The binder covers a patch of strand, helix and adjoining loops on an acyl-CoA thioesterase from Rhodocyclales. It is a minibinder of 86 residues, which starts with its first helix against a target helix and its first strand paired with a target strand. All structures and binding outcomes here are computed by a predictive model, not measured.

Target sequence: MTLLPAVPVEIRELVLPMLANHHGTLFAGQGLQLMAKVAFMAARSLANCEVVMAGASAIDFLSPIPIGHVLTLRGQVVRVGRSSMTVQVTGLSEKAGSPATEVLGGTFEMVAIDADGRPCPIALP

Starting binder: DEDAAELFLEALAKLAEALKDDALFSGASNLSLDIHITYTPDDYIIVKIFLYDDDDDDDDDDDADHTIMFIFNPDTGKFILVFENR

Substitutions are always in the binder. Each variant is built on, and compared with, the current lead, meaning the best design so far.

## Variant 1

Problem: Ala4 has no steady contact, Ala13 grazes target Gln33, and Ile35 packs against target Leu32 and Ile59 while pairing backbones with Ala56. Are Ala4 to Arg, Ala13 to Gly and Ile35 to Leu likely to make the binder stickier?

Solution: Yes, it is predicted to be stickier, and this becomes the current lead. Arg4 adds a hydrogen bond involving backbone with target Glu50, Gly13 still grazes Gln33, and Leu35 keeps its pairing while packing against Ala56 and Ile59. The credit cannot be divided among the three.

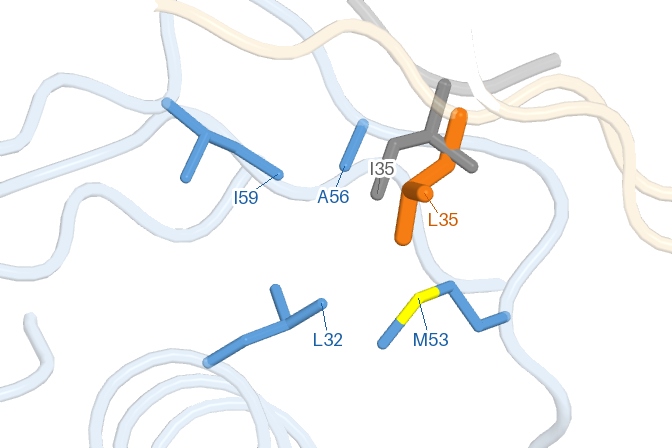
Ile35 to Leu, with the old side chain gray, the new one orange, and target Leu32, Met53, Ala56 and Ile59 blue. Each close-up shows one of several predicted models, with close polar atoms joined by dashes; the discussion ignores those that don't recur across predictions.

## Variant 2

Problem: Lys20, in the helix, rests on target Phe27. Is the Lys20 to Glu variant worse at binding than the current lead?

Solution: No, they are predicted to be comparable, so Lys20 stays. Glu20 keeps the Phe27 contact and hydrogen-bonds to the backbone of target Ala28, while binder Phe25 loses its bond there. Charge seems to matter little at this position.

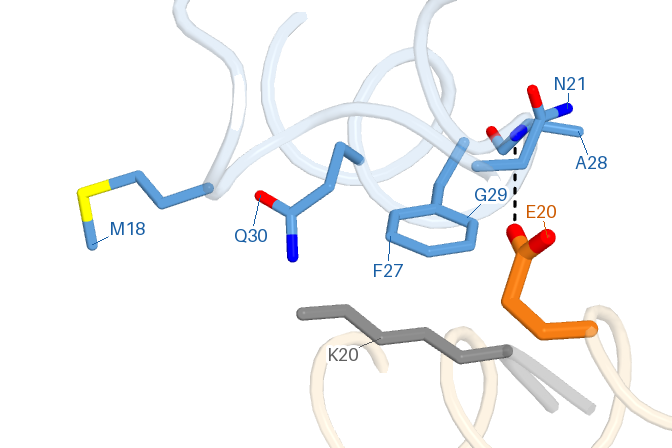
Lys20 to Glu near target Phe27, Ala28 and Gln30.

## Variant 3

Problem: Loop residue Ser26 makes a backbone hydrogen bond to target Asn21, and strand residue Ile37 packs against target Met53, Ala54 and Gly55. Do Ser26 to Ala and Ile37 to Val improve binding?

Solution: Yes, in the prediction, and both are carried forward. Ala26 keeps the bond, Val37 pairs backbones with target Ala54, and binder Arg4 gains packing against target Glu50 and Ile113. The smaller valine may let the strands draw closer, though neither substitution is tested alone.

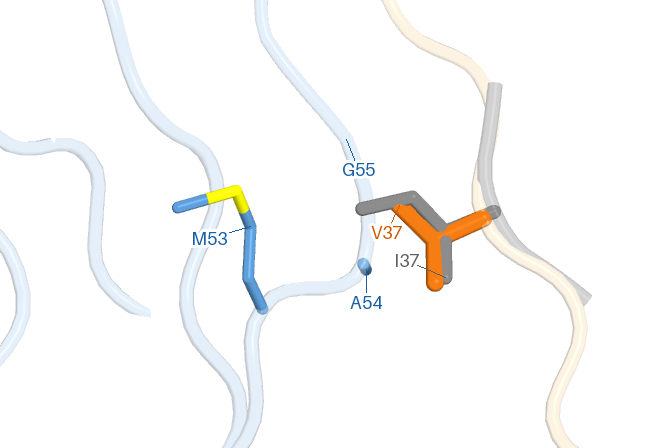
Ile37 to Val beside target Met53, Ala54 and Gly55.

## Variant 4

Problem: Strand residue Leu33 pairs backbones with target Ile59 and packs against Ile59 and Phe61. Is Leu33 to Ile likely to make the binder stickier?

Solution: No, it is predicted to be less sticky, and Leu33 stays. Ile33 has the same partners, although binder Arg4 loses target Ile113. The local contacts do not explain the decline.

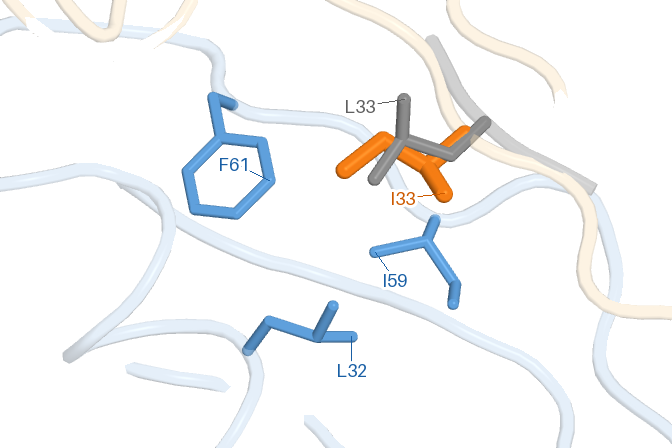
Leu33 to Ile among target Leu32, Ile59 and Phe61.

## Variant 5

Problem: Leu15 brushes target Leu32, Leu31 pairs with and packs against target Phe61, and Leu35 touches target Leu32 and pairs with Ala56. Is a variant with Leu15 to Glu, Leu31 to Gln and Leu35 to Phe a worse binder?

Solution: Yes, it is predicted to be far worse and is dropped. Glu15 has no steady partner, and Gln31 keeps only its backbone pairing. Phe35 reaches target Met53, Gly55, Ala56, Ile59 and Phe108, so more contacts at one position guarantee nothing. Lost hydrophobic packing or crowding by the ring could be responsible.

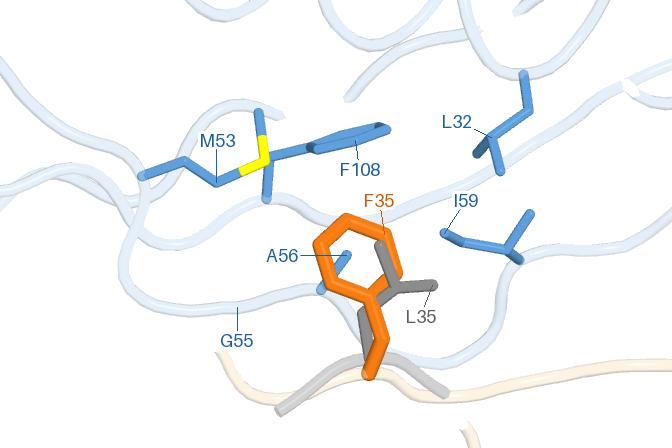
Leu35 to Phe among target Leu32, Met53, Ile59 and Phe108.

## Variant 6

Problem: Helix residue Leu9 lies against target Ala36, Lys37 and Phe40, with a backbone hydrogen bond to Gln33. Does Leu9 to Phe improve binding?

Solution: No, it worsens predicted binding, so Leu9 remains. Phe9 keeps target Lys37 and Phe40 but loses Ala36 and the Gln33 bond. The rigid ring probably fits less well between the helices.

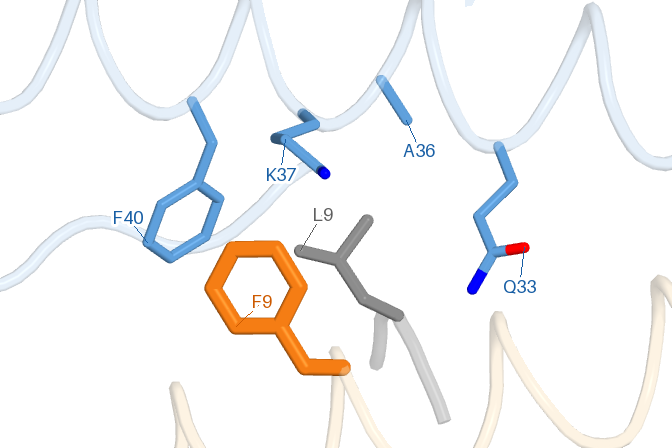
Leu9 to Phe facing target Gln33, Ala36, Lys37 and Phe40.

## Variant 7

Problem: Lys20 packs against target Phe27. Is Lys20 to Val likely to make the binder stickier?

Solution: No, it is expected to be less sticky and is set aside. Val20 touches target Ala28 and Phe61 instead. Since lysine and glutamate both reach Phe27 and fare alike, a longer side chain may be what this position needs.

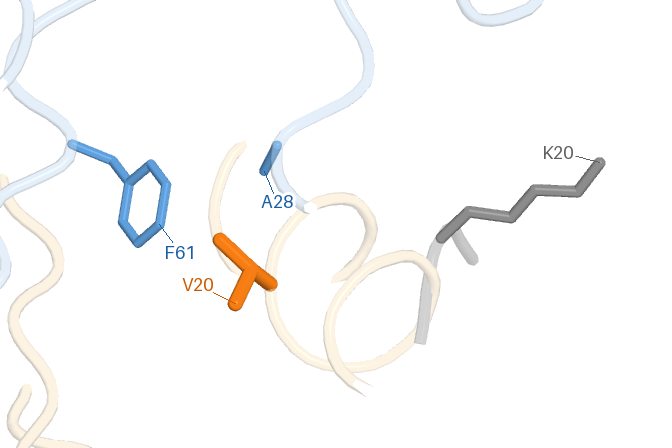
Lys20 to Val near target Ala28 and Phe61, with the old binder laid onto the new pose.

## Variant 8

Problem: Leu33 sits against target Ile59 and Phe61. Is the Leu33 to Glu variant worse at binding than the current lead?

Solution: Yes, it is predicted to be far worse and is discarded. The model cannot place this binder with confidence, so new contacts are unknown. Burying a carboxylate among hydrophobic side chains is costly, which plausibly accounts for the loss.

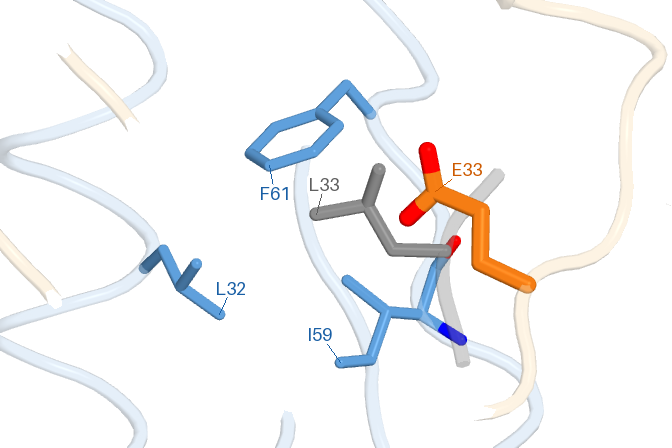
Leu33 to Glu with target Leu32, Ile59 and Phe61.

## Variant 9

Problem: Leu31, near the start of the strand, pairs backbones with target Phe61 and packs against it. Does Leu31 to Phe improve binding?

Solution: No, computed binding gets worse, and Leu31 stays. Phe31 keeps both interactions and adds target Ala28, while binder Arg4 stops packing against target Glu50. The ring may nudge the binder out of position, but the contacts give no clear cause.

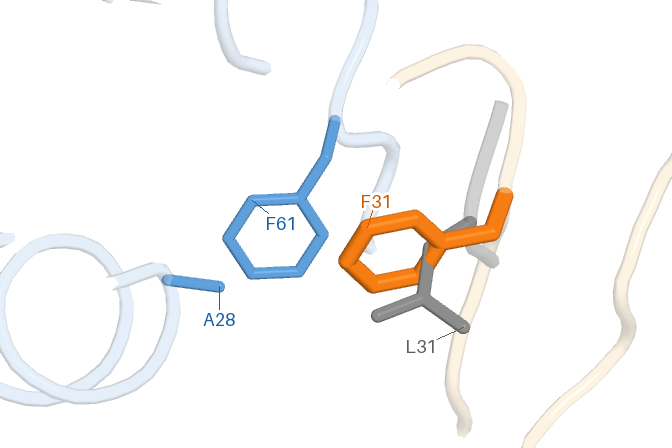
Leu31 to Phe beside target Ala28 and Phe61.

## Variant 10

Problem: Arg4, early in the helix, forms a salt bridge with target Glu50 and packs against Glu50, Val52 and Ile113. Is Arg4 to Gln likely to make the binder stickier?

Solution: No, it is modelled as less sticky, so Arg4 is kept. Gln4 touches only target Val52. Being shorter and neutral, it probably lacks both the reach for Ile113 and the attraction to Glu50.

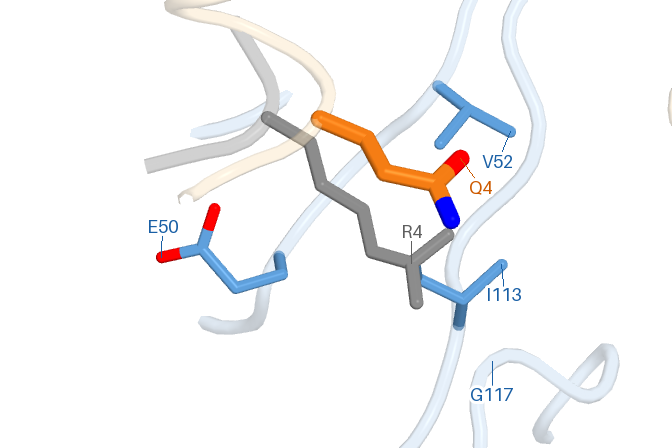
Arg4 to Gln near target Glu50, Val52 and Ile113.

## Variant 11

Problem: Leu31 meets target Phe61 through both backbone and side chain. Is the Leu31 to Val variant a worse binder than the current lead?

Solution: Yes, it is predicted to be worse and is not kept. Val31 holds the backbone pairing but loses the packing. With phenylalanine also faring worse, leucine's intermediate size appears to suit this spot.

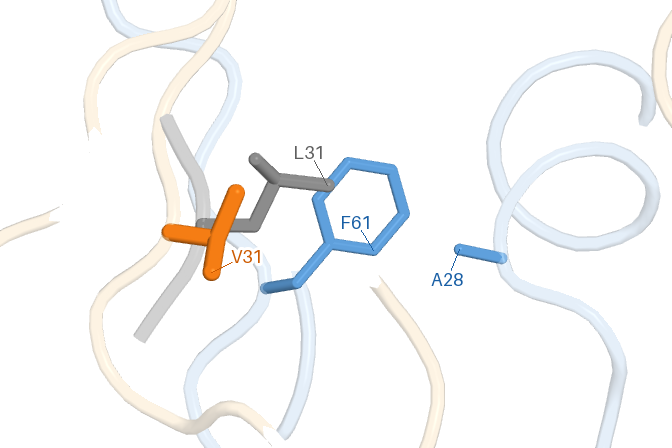
Leu31 to Val beside target Ala28 and Phe61.

## Variant 12

Problem: Helix residue Leu12 packs against target Gln33. Does Leu12 to Asn improve binding?

Solution: No, it makes predicted binding far worse, and Leu12 stays. Asn12 only skims target Gln33, Ala36 and Lys37, and binder Arg4 loses its packing against target Glu50, Val52 and Ile113. Asparagine is polar and a poor helix former, so it may unseat this end of the helix.

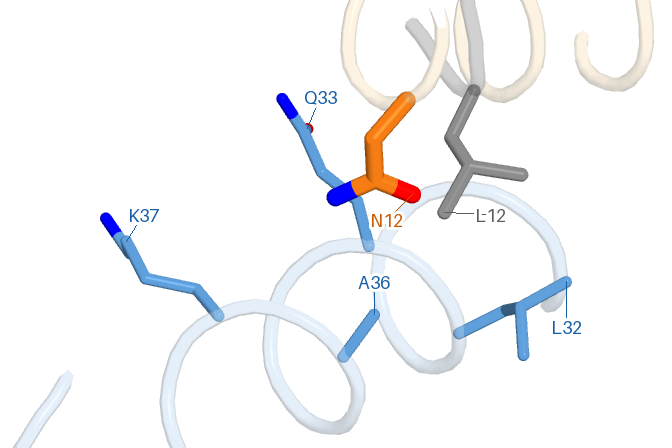
Leu12 to Asn facing target Leu32, Gln33, Ala36 and Lys37.

## Variant 13

Problem: Helix residue Phe8 packs against target Phe40 and Met53. Is Phe8 to Gln likely to make the binder stickier?

Solution: Yes, it is predicted to be stickier and becomes the current lead. Gln8 keeps both partners, adds target Val52 and hydrogen-bonds to the Met53 backbone. Binder Leu12 now reaches Met53 too, although a few contacts fade, including that of binder Leu33 with target Phe61. The amide probably satisfies a backbone group that a phenyl ring can only cover.

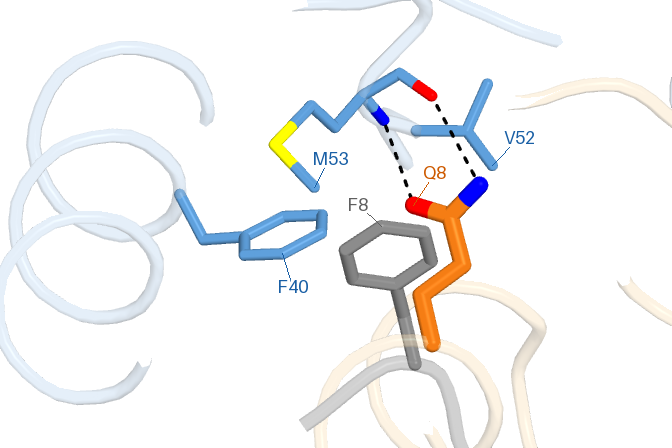
Phe8 to Gln among target Phe40, Val52 and Met53.

## Variant 14

Problem: Arg4 engages target Glu50, Val52 and Ile113, Ala5 touches target Phe40, and Asp34 packs against target Ser57 and hydrogen-bonds to the Ala58 backbone. Is a variant with Arg4 to Glu, Ala5 to Tyr and Asp34 to Arg a worse binder?

Solution: Yes, it is predicted to be far worse and is dropped. Glu4 keeps only target Val52, Tyr5 still meets Phe40, and Arg34 has no steady partner. Binder Asp3 also loses its salt bridge with target Arg44. Repulsion between Glu4 and target Glu50 may contribute, but no substitution is isolated.

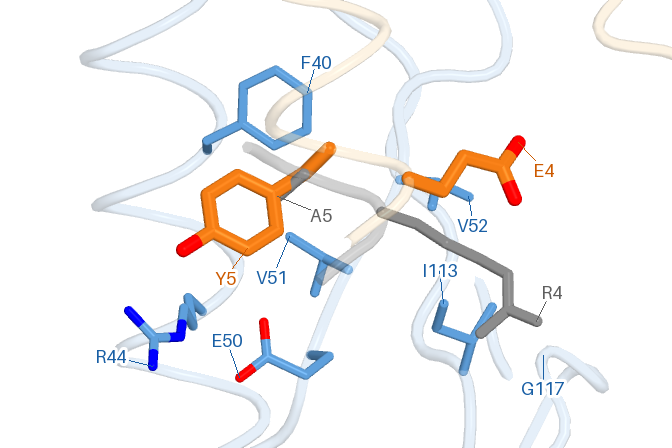
Arg4 to Glu and Ala5 to Tyr near target Phe40, Arg44, Glu50 and Val52.

## Variant 15

Problem: Ile46, in the second strand, has no steady contact with the target. Does Ile46 to Gln improve binding?

Solution: No, it is roughly neutral in the prediction, so the current lead stands. Gln46 also finds no partner, which probably explains the small effect, although binder Ala28 loses its packing against target Ala28 and Phe61.

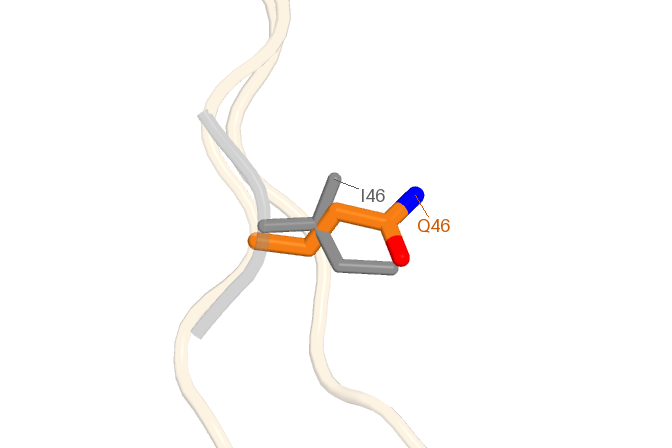
Ile46 to Gln, with no target residue close enough to draw.

## Variant 16

Problem: Leu9 packs against target Ala36, Lys37 and Phe40 and bonds to Gln33, while Leu33 pairs with and packs against target Ile59. Are Leu9 to Ile and Leu33 to Ile likely to make the binder stickier?

Solution: No, it is predicted to be far less sticky, and both leucines stay. Ile9 loses target Ala36 and Lys37, while Ile33 adds Phe61. Ile33 alone caused a milder decline in an earlier lead, suggesting that Ile9, branched close to the helix backbone, adds a cost.

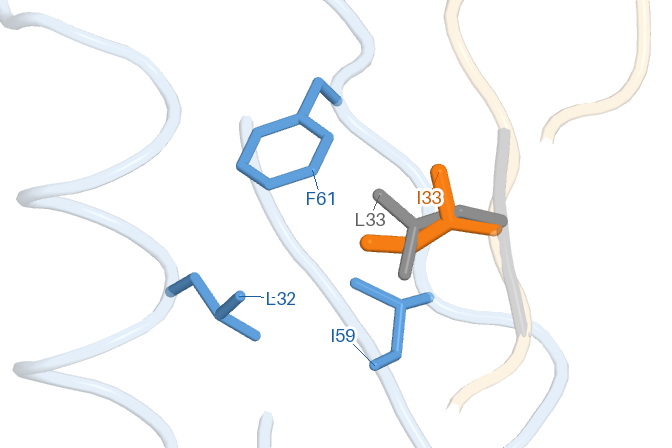
Leu33 to Ile among target Leu32, Ile59 and Phe61.

## Variant 17

Problem: Leu9 and Leu33 have the contacts just described, and helix residue Ala16 packs against target Gly29 and Gln30. Is a variant with Leu9 to Ile, Ala16 to Ser and Leu33 to Ile a worse binder?

Solution: Yes, it is computed to be far worse and is set aside. Ser16 hydrogen-bonds to target Gly29 and Gln30, Ile33 again adds Phe61, and Ile9 keeps only Phe40. The new bonds apparently cannot offset the two isoleucines.

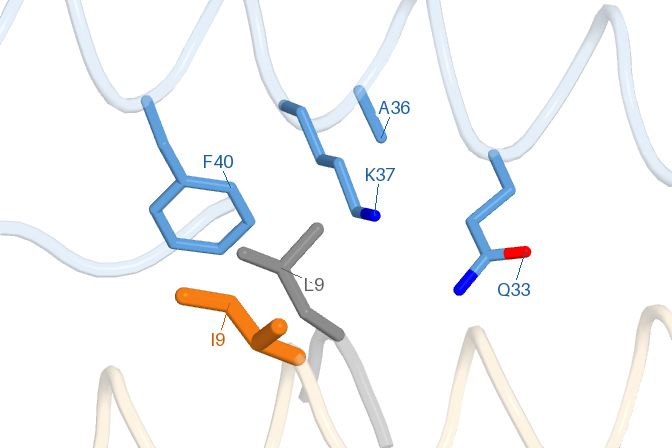
Leu9 to Ile facing target Gln33, Ala36, Lys37 and Phe40.

## Variant 18

Problem: Arg4 engages target Glu50, Val52 and Ile113, and Leu33 lies along target Ile59. Binder Ala28, in the loop, pairs backbones with target Leu26 and touches target Ala28 and Phe61. Do Arg4 to Gln, Ala28 to Val and Leu33 to Tyr improve binding?

Solution: No, predicted binding is far worse, and none is kept. The binder's placement is too uncertain to assign contacts. Gln4 was already unfavorable alone, and the two larger side chains may crowd the region around target Phe61.

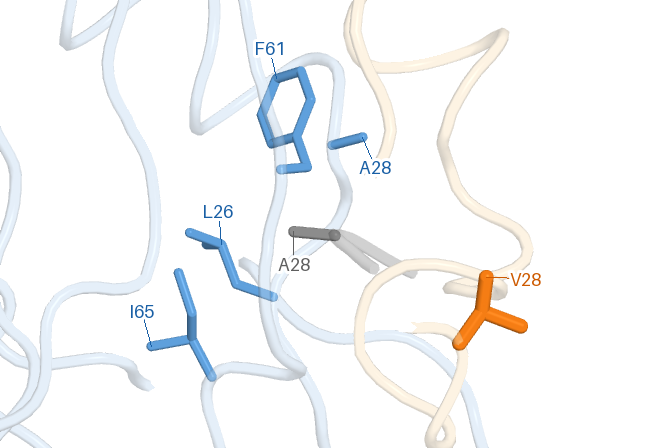
Ala28 to Val near target Leu26, Ala28 and Phe61, with the variant laid onto the earlier design's pose.

## What the target wants

The best design is variant 13, which carries Arg4, Gln8, Gly13, Ala26, Leu35 and Val37. It is predicted to bind far better than the starting binder, with a confidently modelled interface.

Final binder: DEDRAELQLEALGKLAEALKDDALFAGASNLSLDLHVTYTPDDYIIVKIFLYDDDDDDDDDDDADHTIMFIFNPDTGKFILVFENR

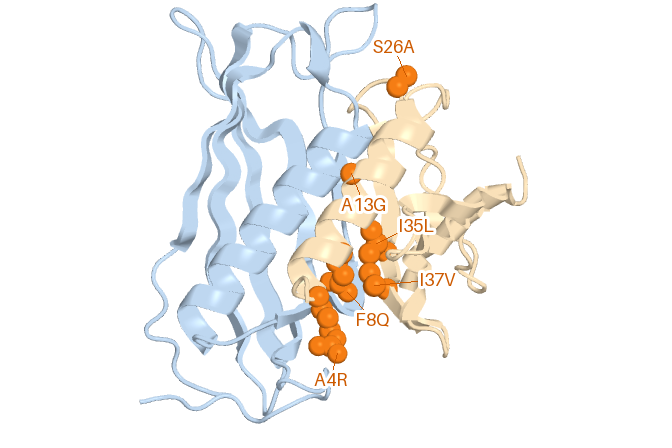
The whole final complex, with the target pale blue, the binder pale orange and side chains that differ from the start as orange spheres.

The predictions favor a binder strand that pairs backbones with target Ala54, Ala56, Ile59 and Phe61. Leucine is preferred at binder positions 31 and 33, against target Phe61 and Ile59. Leu35 and Val37 cover target Met53, though each arrived alongside other substitutions.

On the binder helix, they favor arginine at position 4 near target Glu50, and glutamine at position 8, where it can both pack and bond to the target Met53 backbone. Leucines at positions 9 and 12 suit the target helix from Gln33 to Phe40, and a long side chain of either charge at position 20 suits target Phe27.

They disfavor a charge at binder position 33, asparagine at position 12, and losing the arginine at position 4. Even hydrophobic replacements for Leu9, Leu31 and Leu33 lower predicted binding, so shape appears to matter as well as hydrophobicity.